Designing a nanobody against an SRPBCC family protein

A loop tyrosine, sitting just ahead of an isoleucine-rich helix, marked the site addressed on this SRPBCC family protein from the Terrabacteria group. All structures and binding effects described here were computed, not measured.

Target sequence: MSIDIDAPPEAVWPYLVEPEKTMEWFTALKRFDWTSEPGGVGSTFYWLEEASGRQFNINFETTEWEPNRVFAYRMTDGDFFKSYDERWTIDEIPGGCRFTFNDHIVFPYGPIGWIIGYFAARNAATEGAEIRENLKRIVEAEAN

Starting nanobody: EVQLVESGGGLVQAGGSLRLSCVASGITVEDAVLAWYRQPPGNERDWVATIYEDEEFYADSVKGRFTVSRDNAKNTLYLQMNSLEPEDTATYYCWDYWNKIWGQGTLVTVSS

Computed backbone of the complex, before any changes:
């Protein structure tokens, strides 16, 4: 799932890794705290994420780090999820960049977890598009 | 405090029908993720049916025979069980996915 942004990768990157900027566009995210020195593979951070009226405490470890290009991470400890992996990429294209959001989230408890995950994947096409449009709008406004 | 109370179990002959109820308190069934499970004698609890996002989901063994539904005004989840078979004999439980709360269960015995 991706969106094209009329700005260079360097304009997008702060909005992926700086807590205050991330929370401007990723509205489900209610708290984002680095729990180690920020950045680099093995760095750690905490999210308080809200979905469907419920809040989830999640601790992550960075698994890929390429400034202005890749930020990937996995859950190490959290309230509910069986697993939670995400990969954010920024690819340079003519006239700007392409931001791509790729997640793999697994819910617990067998068949019910699968059902919830199925609907989460369906909803990601709609709700994820709105969030990506928020990022595009905010970054492009700053560039102009 | 979240509580789930099942009722409607009993003895029924094969081919018969029963309707189970799960009355909830401390939560709203419309906003919850509630499921029916069953535990056959000497076995583990198996998932039976769930309503999620206004859609119904069933284990393969009960499709076409069981119907899950809810009545939001009564804060109650139902399981309509038709064409019952002796293999359906089990204690039936209501389960709250988010809070991980079980009801006490209601016994269904299907005789041949």
């Amino acid at each position: 799932m991706s969106i094209d942004i009329d700005a260079p990768p360097e304009a997008v990157w702060p909005y992926l890794v700086e807590p205050e900027k991330t929370m401007e566009w990723f509205t489900a995210l209610k708290r984002f705290d680095w729990t180690s020195e920020p950045g680099g593979v093995g760095s750690t951070f905490y999210w308080l994420e809200e979905a469907s009226g419920r809040q989830f405490n999640i601790n992550f470890e960075t698994t890929e780090w390429e400034p202005n290009r890749v930020f990937a991470y996995r859950m190490t400890d959290g309230d509910f999820f069986k697993s939670y992996d995400e990969r954010w990429t920024i690819d340079e294209i003519p006239g700007g960049c392409r931001f791509t959001f790729n997640d793999h989230i697994v819910f617990p408890y067998g068949p019910i977890g699968w059902i919830i995950g199925y609907f989460a994947a369906r909803n990601a096409a709609t709700e994820g598009a709105e969030i990506r449009e928020n990022l595009k709008r905010i970054v492009e406004a700053e560039a102009n | 405090e979240v509580q789930l109370v099942e009722s409607g179990g009993g003895l029924v002959q094969a081919g018969g029908s029963l309707r189970l109820s799960c009355v909830a308190s401390g939560i709203t069934v419309e906003d919850a993720v509630l499921a029916w499970y069953r535990q056959p004698p000497g076995n583990e609890r198996d998932w039976v049916a769930t309503i999620y996002e206004d859609e119904e989901f069933y284990a393969d063994s009960v499709k076409g025979r069981f119907t899950v539904s809810r009545d939001n005004a009564k804060n109650t989840l139902y399981l309509q069980m038709n064409s019952l078979e002796p293999e359906d004999t089990a204690t039936y439980y209501c389960w709250d996915y988010w809070n991980k709360i079980w009801g006490q269960g209601t016994l269904v015995t299907v005789s041949s």

Numbering ran sequentially along each chain, without an antibody scheme. Initially, the binder's framework and CDR2 lay along the target helix bearing I112, I115, I116 and F119, while CDR3 reached the tyrosine, Y109, and nearby F80 and R54. Each candidate added mutations to the best binder so far, called the parent sequence.

The first candidate was Y52K/F57L/Y97R. In CDR2, Y52 had touched target I115, I116 and F119, and F57 had touched I115 and F119. In CDR3, Y97 had rested against target F80, Y109, I112 and I116 and hydrogen-bonded to the P108 backbone. Predicted binding was far weaker, and no reliable pose emerged. Replacing rings with charged side chains on so hydrophobic a surface was probably costly.

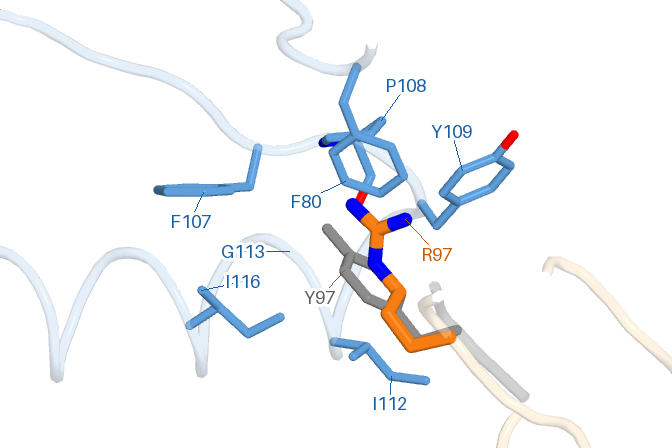
Y97R, laid onto the parent's pose near target F80, P108, Y109 and I112, with the old side chain gray, the new one orange and target residues blue. These views use one predicted model apiece and draw its polar contacts as dashes; the text goes by what most predictions agree on, which may be fewer bonds.

Y52F/Y97P/N99D changed the same two tyrosines, along with CDR3 residue N99, which had no steady contact. The calculation disfavored it. F52 kept target I115 and F119 but not I116, P97 reached only Y109 and I112, and D99 grazed R54. Binder T50 gained contact with the helix, while K100 lost target Y109. Proline's short reach and the missing P108 hydrogen bond plausibly contributed.

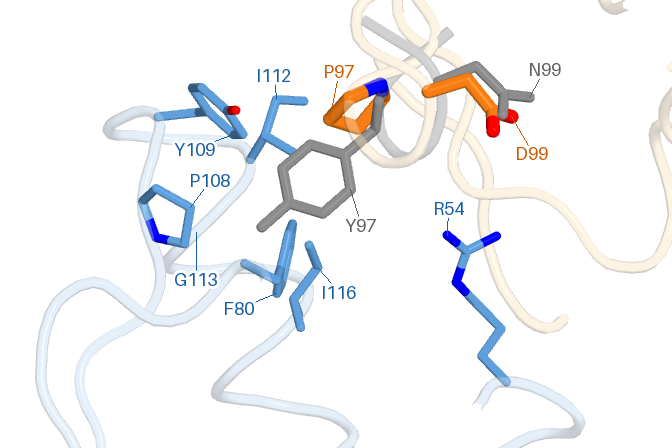
Y97P and N99D with target R54, F80, P108, Y109 and I112.

F57I/Y97H replaced the binder's ring over target I115 and F119 and its tyrosine between F80 and the helix. This pair was strongly disfavored. The binder could not be placed with confidence, so its new contacts were unknown, but the smaller isoleucine and more polar histidine may both have covered the hydrophobic surface poorly.

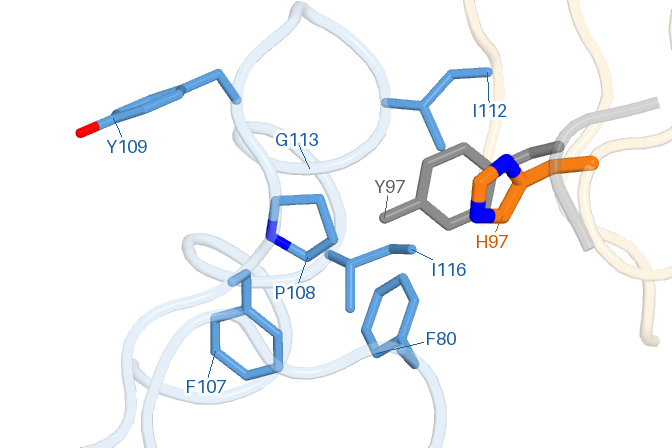
Y97H beside target F80, P108, Y109 and I112.

Y52V/F57I/W95L exchanged three aromatics for aliphatic residues. Y52 and F57 had covered target I115 and F119, and W95 in CDR3 had met Y109 and I112. Predicted binding was weaker. No dependable pose was found, leaving the loss of broad packing surfaces as a tentative explanation.

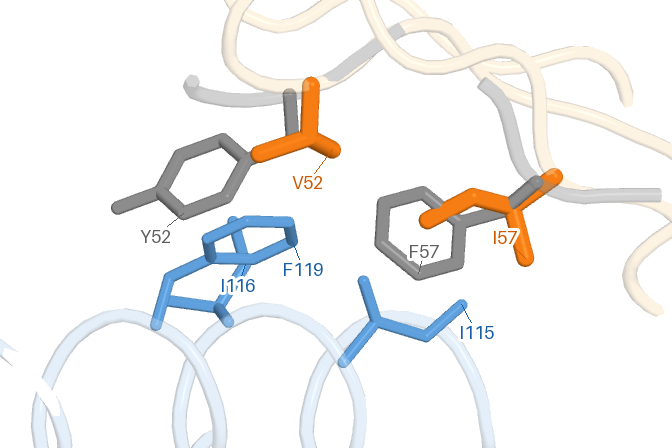
Y52V and F57I over target I115, I116 and F119.

In F57W/Y97L, the ring facing target I115 and F119 grew, and the tyrosine bonded to the P108 backbone became leucine. The candidate was disfavored by the calculation. W57 spread onto target W114 and Y118, while L97 kept F80, Y109 and I112 but lost I116 and the hydrogen bond. The wider contact at 57 apparently did not compensate, and the starting design remained the parent sequence.

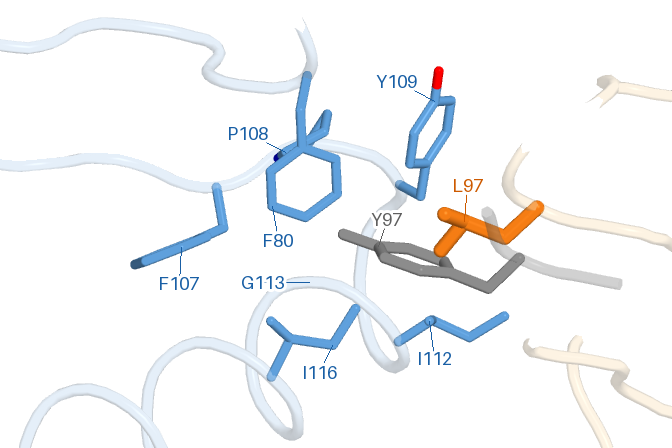
Y97L among target F80, P108, Y109, I112 and I116.

E53Q/K100E altered two charges. E53 in CDR2 had leaned on target F119, and K100 in CDR3 on F80 and Y109. Predicted binding was stronger, and this became the parent sequence. Both residues kept their packing. Q53 added a hydrogen bond to target N123, and E100 added a salt bridge with R54 and a hydrogen bond to Y109. Binder W98 traded its packing on R54 for a backbone hydrogen bond and gained target S52 and F107. An acid probably suited the neighborhood of R54 better than lysine, though neither mutation was tested alone.

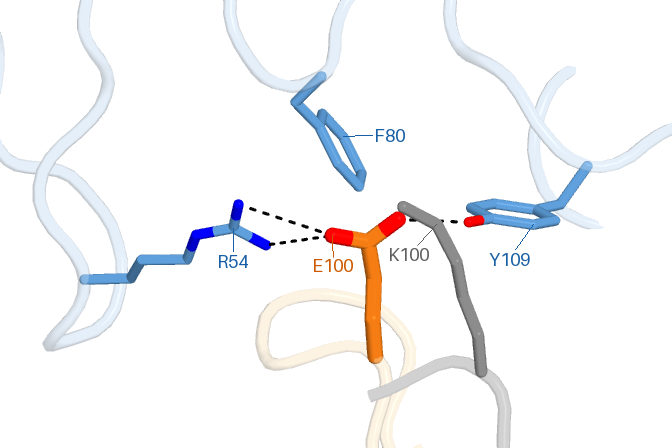
K100E with target R54, F80 and Y109.

T28S/T50I/N99H involved lightly engaged binder positions: T28 in CDR1 had no steady contact, T50 in CDR2 skimmed target I112, and N99 now brushed R54. The calculation favored it, and all three mutations were carried forward. I50 packed against target I112, H99 lay loosely by S52, G53 and R54, and S28 stayed off the interface. Binder V33 gained target I116 as Y52 lost I115. Better hydrophobic cover of I112 was one plausible reason.

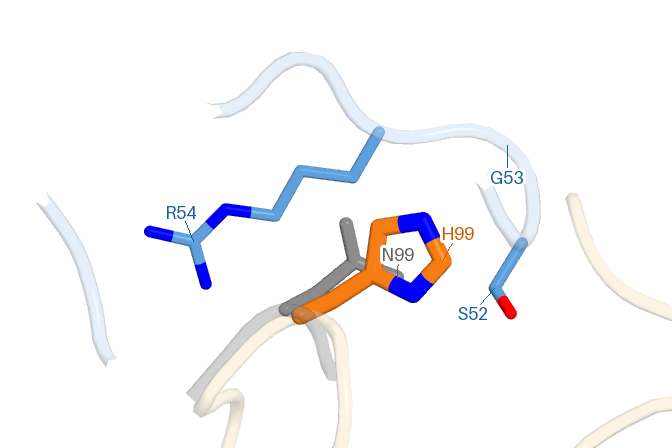
N99H near target S52, G53 and R54.

Q53E/E100Q swapped an amide and an acid. Q53 had hydrogen-bonded to target N123, and E100 had paired with R54. Predicted binding was much weaker. E53 lost its hydrogen bond and sat close to the like charge of target E127, while Q100 kept its F80 and Y109 contacts but had no salt bridge. Since net charge was unchanged, the placement of the acid seemed to matter.

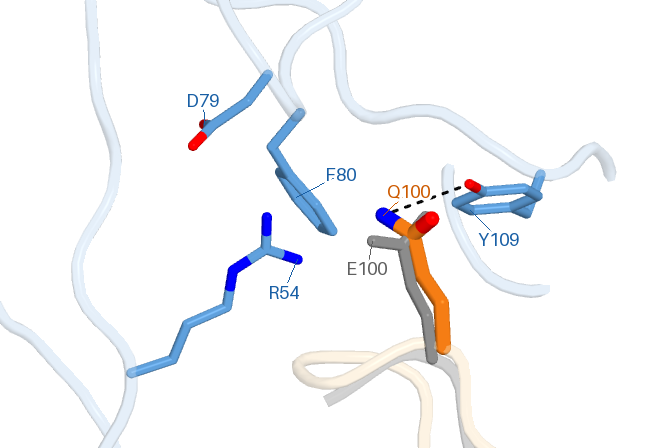
E100Q with target R54, D79, F80 and Y109.

Next came A35R/Y52F/E55Y. A35 in CDR1 had just reached target I112, Y52 had covered I116 and F119, and E55 in CDR2 had touched F119 and formed a salt bridge with R122. The calculation strongly disfavored the set. R35 hydrogen-bonded to the target Y109 backbone, but F52 and Y55 touched only F119. Framework Y37 and W47 lost target I112 and P111, respectively, and Q53 lost N123. The bulky arginine may have displaced the framework, compounding the loss of the salt bridge.

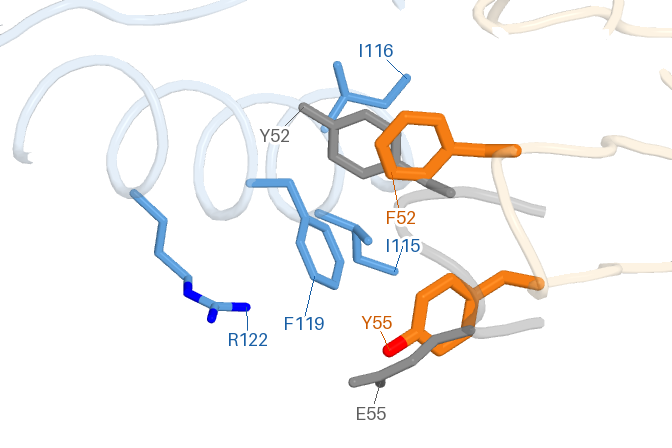
Y52F and E55Y facing target I115, I116, F119 and R122.

V33A/Y52L shrank two residues over the helix: V33 in CDR1 had contacted target I116, and Y52 both I116 and F119. Predicted binding was stronger, making this the new parent sequence. L52 retained both partners, A33 only grazed I116, and binder I50 extended onto target I115. Smaller side chains may have let the helix settle more comfortably. However, Q53 lost its bond to target N123 and W95 lost I112, so the contacts did not fully explain the gain.

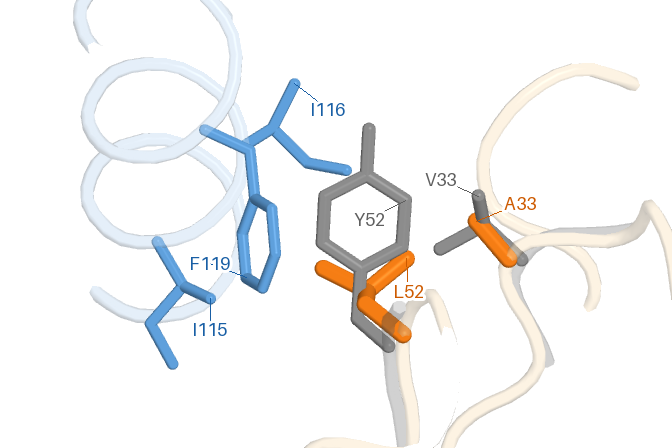
Y52L and V33A beside target I115, I116 and F119.

L52Y/E55I restored tyrosine where leucine had met target I116 and F119, and replaced the glutamate paired with R122. It was disfavored. Y52 additionally reached target A120, and I55 kept F119 without a salt bridge. Binder I50 and W95 gained helix contacts and Q53 traded target F119 for N123, but W47 lost P111 and I115. The missing charge pair and looser framework contact probably outweighed the gains.

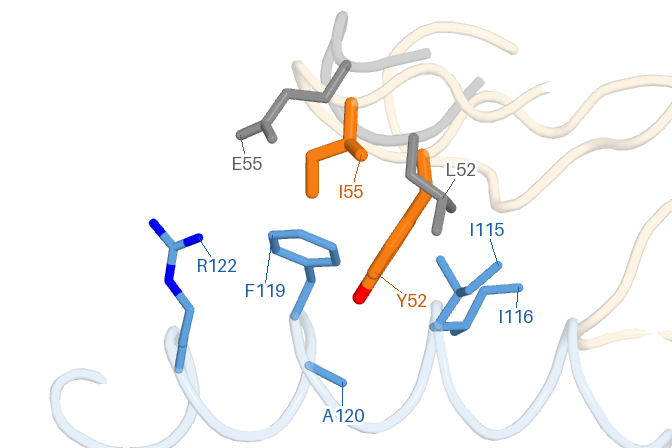
L52Y and E55I with target I116, F119, A120 and R122.

A35S/E55D/Y97W changed the alanine near target I112, the partner of R122, and Y97, which by now nestled among target F80, P108, Y109, I112, G113 and I116. Predicted binding was far weaker, with no trustworthy pose. Tryptophan may have been too large for that niche, or aspartate too short to reach R122.

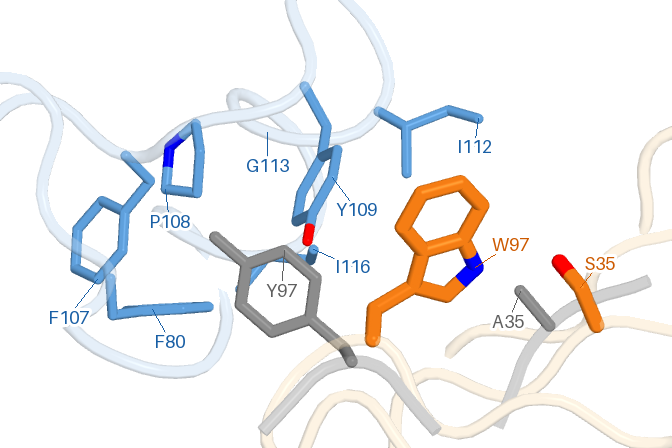
Y97W and A35S near target F80, Y109, I112 and G113.

Q53D/E100D put aspartate in place of the glutamine on target F119 and the glutamate engaging R54, F80 and Y109. The calculation disfavored this by a wide margin. D53 scarcely reached F119. D100 kept its Y109 contacts but lost R54 and F80, and binder H99 lost a hydrogen bond it had been making to the target G53 backbone. Negative charge at 100 appeared insufficient without glutamate's extra length.

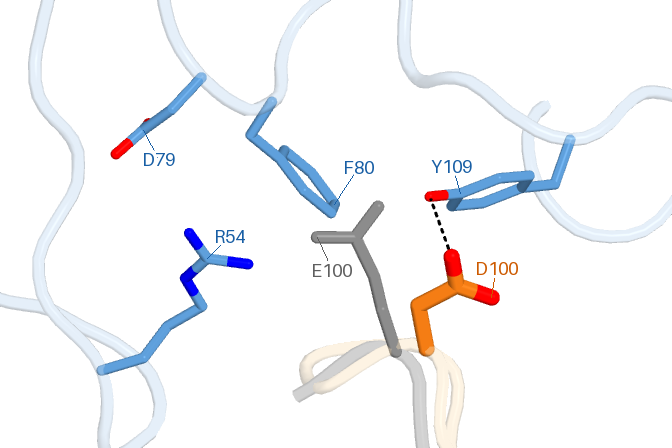
E100D beside target R54, D79, F80 and Y109.

F57W/Y97R revisited the phenylalanine on target I115 and F119 and the tyrosine lodged beside P108 and I112. Binding was predicted to be much weaker, and the pose was uncertain. W57 had been accommodated in an earlier candidate, whereas both candidates with R97 lacked a clear pose, suggesting that a charge in this hydrophobic niche was the larger problem.

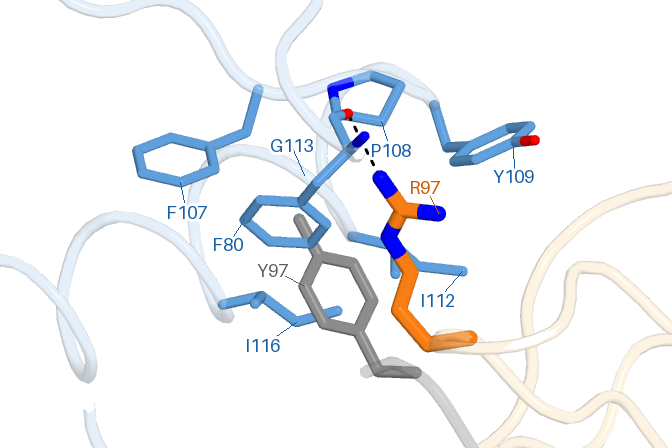
Y97R among target F80, P108, Y109, I112 and I116.

In Q53L/H99S, the outgoing glutamine had touched target F119, and the histidine had hydrogen-bonded to the target G53 backbone. Predicted binding was weaker. L53 still met F119, but S99 made no lasting contact. Serine was likely too short to keep the hydrogen bond, though the leucine may also have contributed.

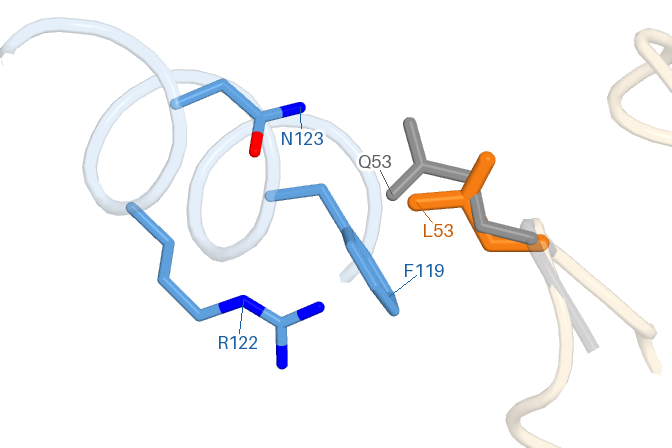
Q53L near target F119, R122 and N123.

Y97M/E100F replaced two CDR3 residues that had both packed against target F80 and Y109, one bonding to the P108 backbone and the other to R54 and Y109. The candidate was heavily disfavored and gave no reliable placement. Neither new side chain could reproduce those polar bonds, so hydrophobicity alone was probably not enough here.

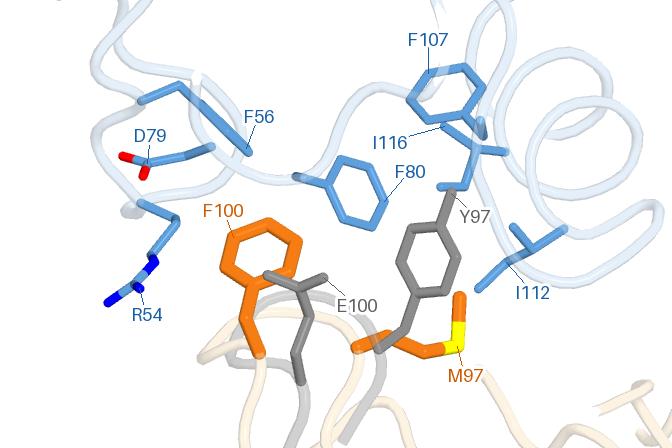
Y97M and E100F with target R54, F56, F80, I112 and I116.

H99N/E100P changed the adjacent binder residues that had held the target G53 backbone and the R54 side chain. Predicted binding was far weaker. N99 only brushed R54, P100 touched just Y109, and binder F57 lost target F119. Besides removing the salt bridge, proline may have distorted CDR3.

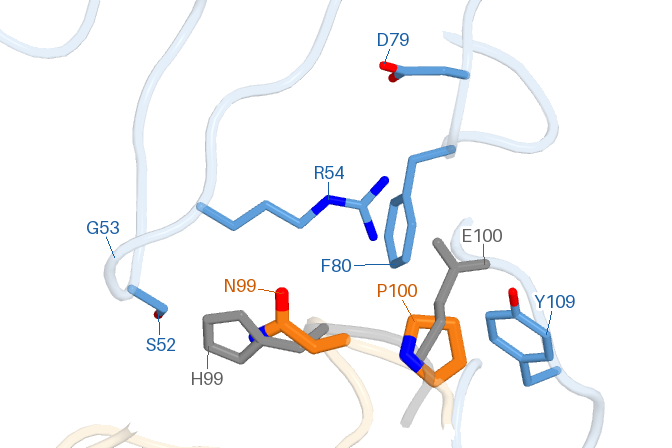
E100P and H99N near target G53, R54, F80 and Y109.

L52F/F57M altered the leucine on target I116 and F119 and the phenylalanine on I115 and F119. The calculation strongly disfavored it. F52 kept both partners, and binder I50 and W95 gained helix contacts, but M57 and Q53 no longer reached target F119. Poorer enclosure of that ring was a possible cause, although the contacts hardly accounted for so large a drop.

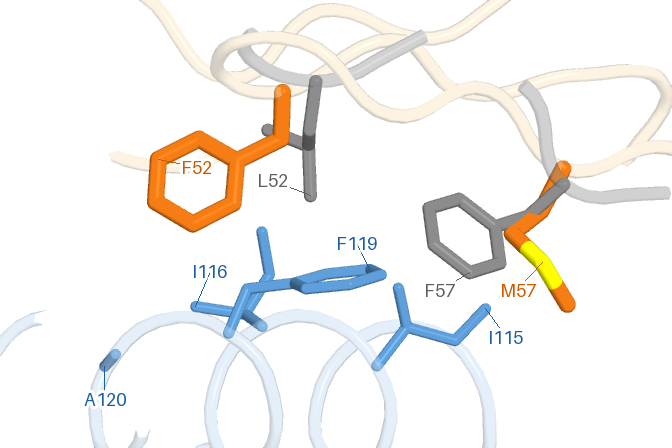
L52F and F57M over target I115, I116, F119 and A120.

The best design combined E53Q/K100E, T28S/T50I/N99H and V33A/Y52L, and its predicted binding was far stronger than that of the start, with a confidently modelled interface.

Final sequence: EVQLVESGGGLVQAGGSLRLSCVASGISVEDAALAWYRQPPGNERDWVAIILQDEEFYADSVKGRFTVSRDNAKNTLYLQMNSLEPEDTATYYCWDYWHEIWGQGTLVTVSS

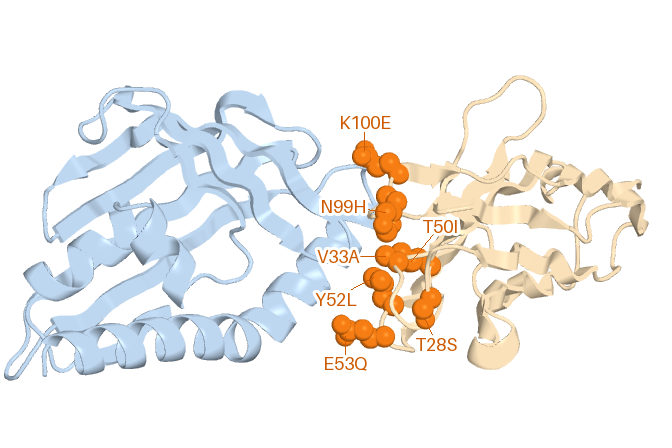
The whole final complex, with the target pale blue, the binder pale orange and side chains that differ from the start as orange spheres.

Because mutations always came in groups, preferences at single positions remained inferences. Along the target helix, the predictions favored a hydrophobic cover: binder Y37, W47 and I50 around target I112, leucine at 52 together with alanine at 33 near I116, and phenylalanine at 57 across I115 and F119. At the polar edge, they favored a neutral glutamine at 53 and a glutamate at 55 to pair with target R122.

In CDR3, they favored tyrosine at 97, filling the niche while bonding to the target P108 backbone, flanked by W95 on target Y109 and W98 on F56, F80 and F107. Histidine at 99 reached the target G53 backbone, and glutamate at 100 had both the charge and the length for R54. The changes to avoid, by these predictions, were replacing Y97 or F57, burying positive charge against the helix, placing an acid at 53 near target E127, and shortening or neutralizing the glutamates at 55 and 100.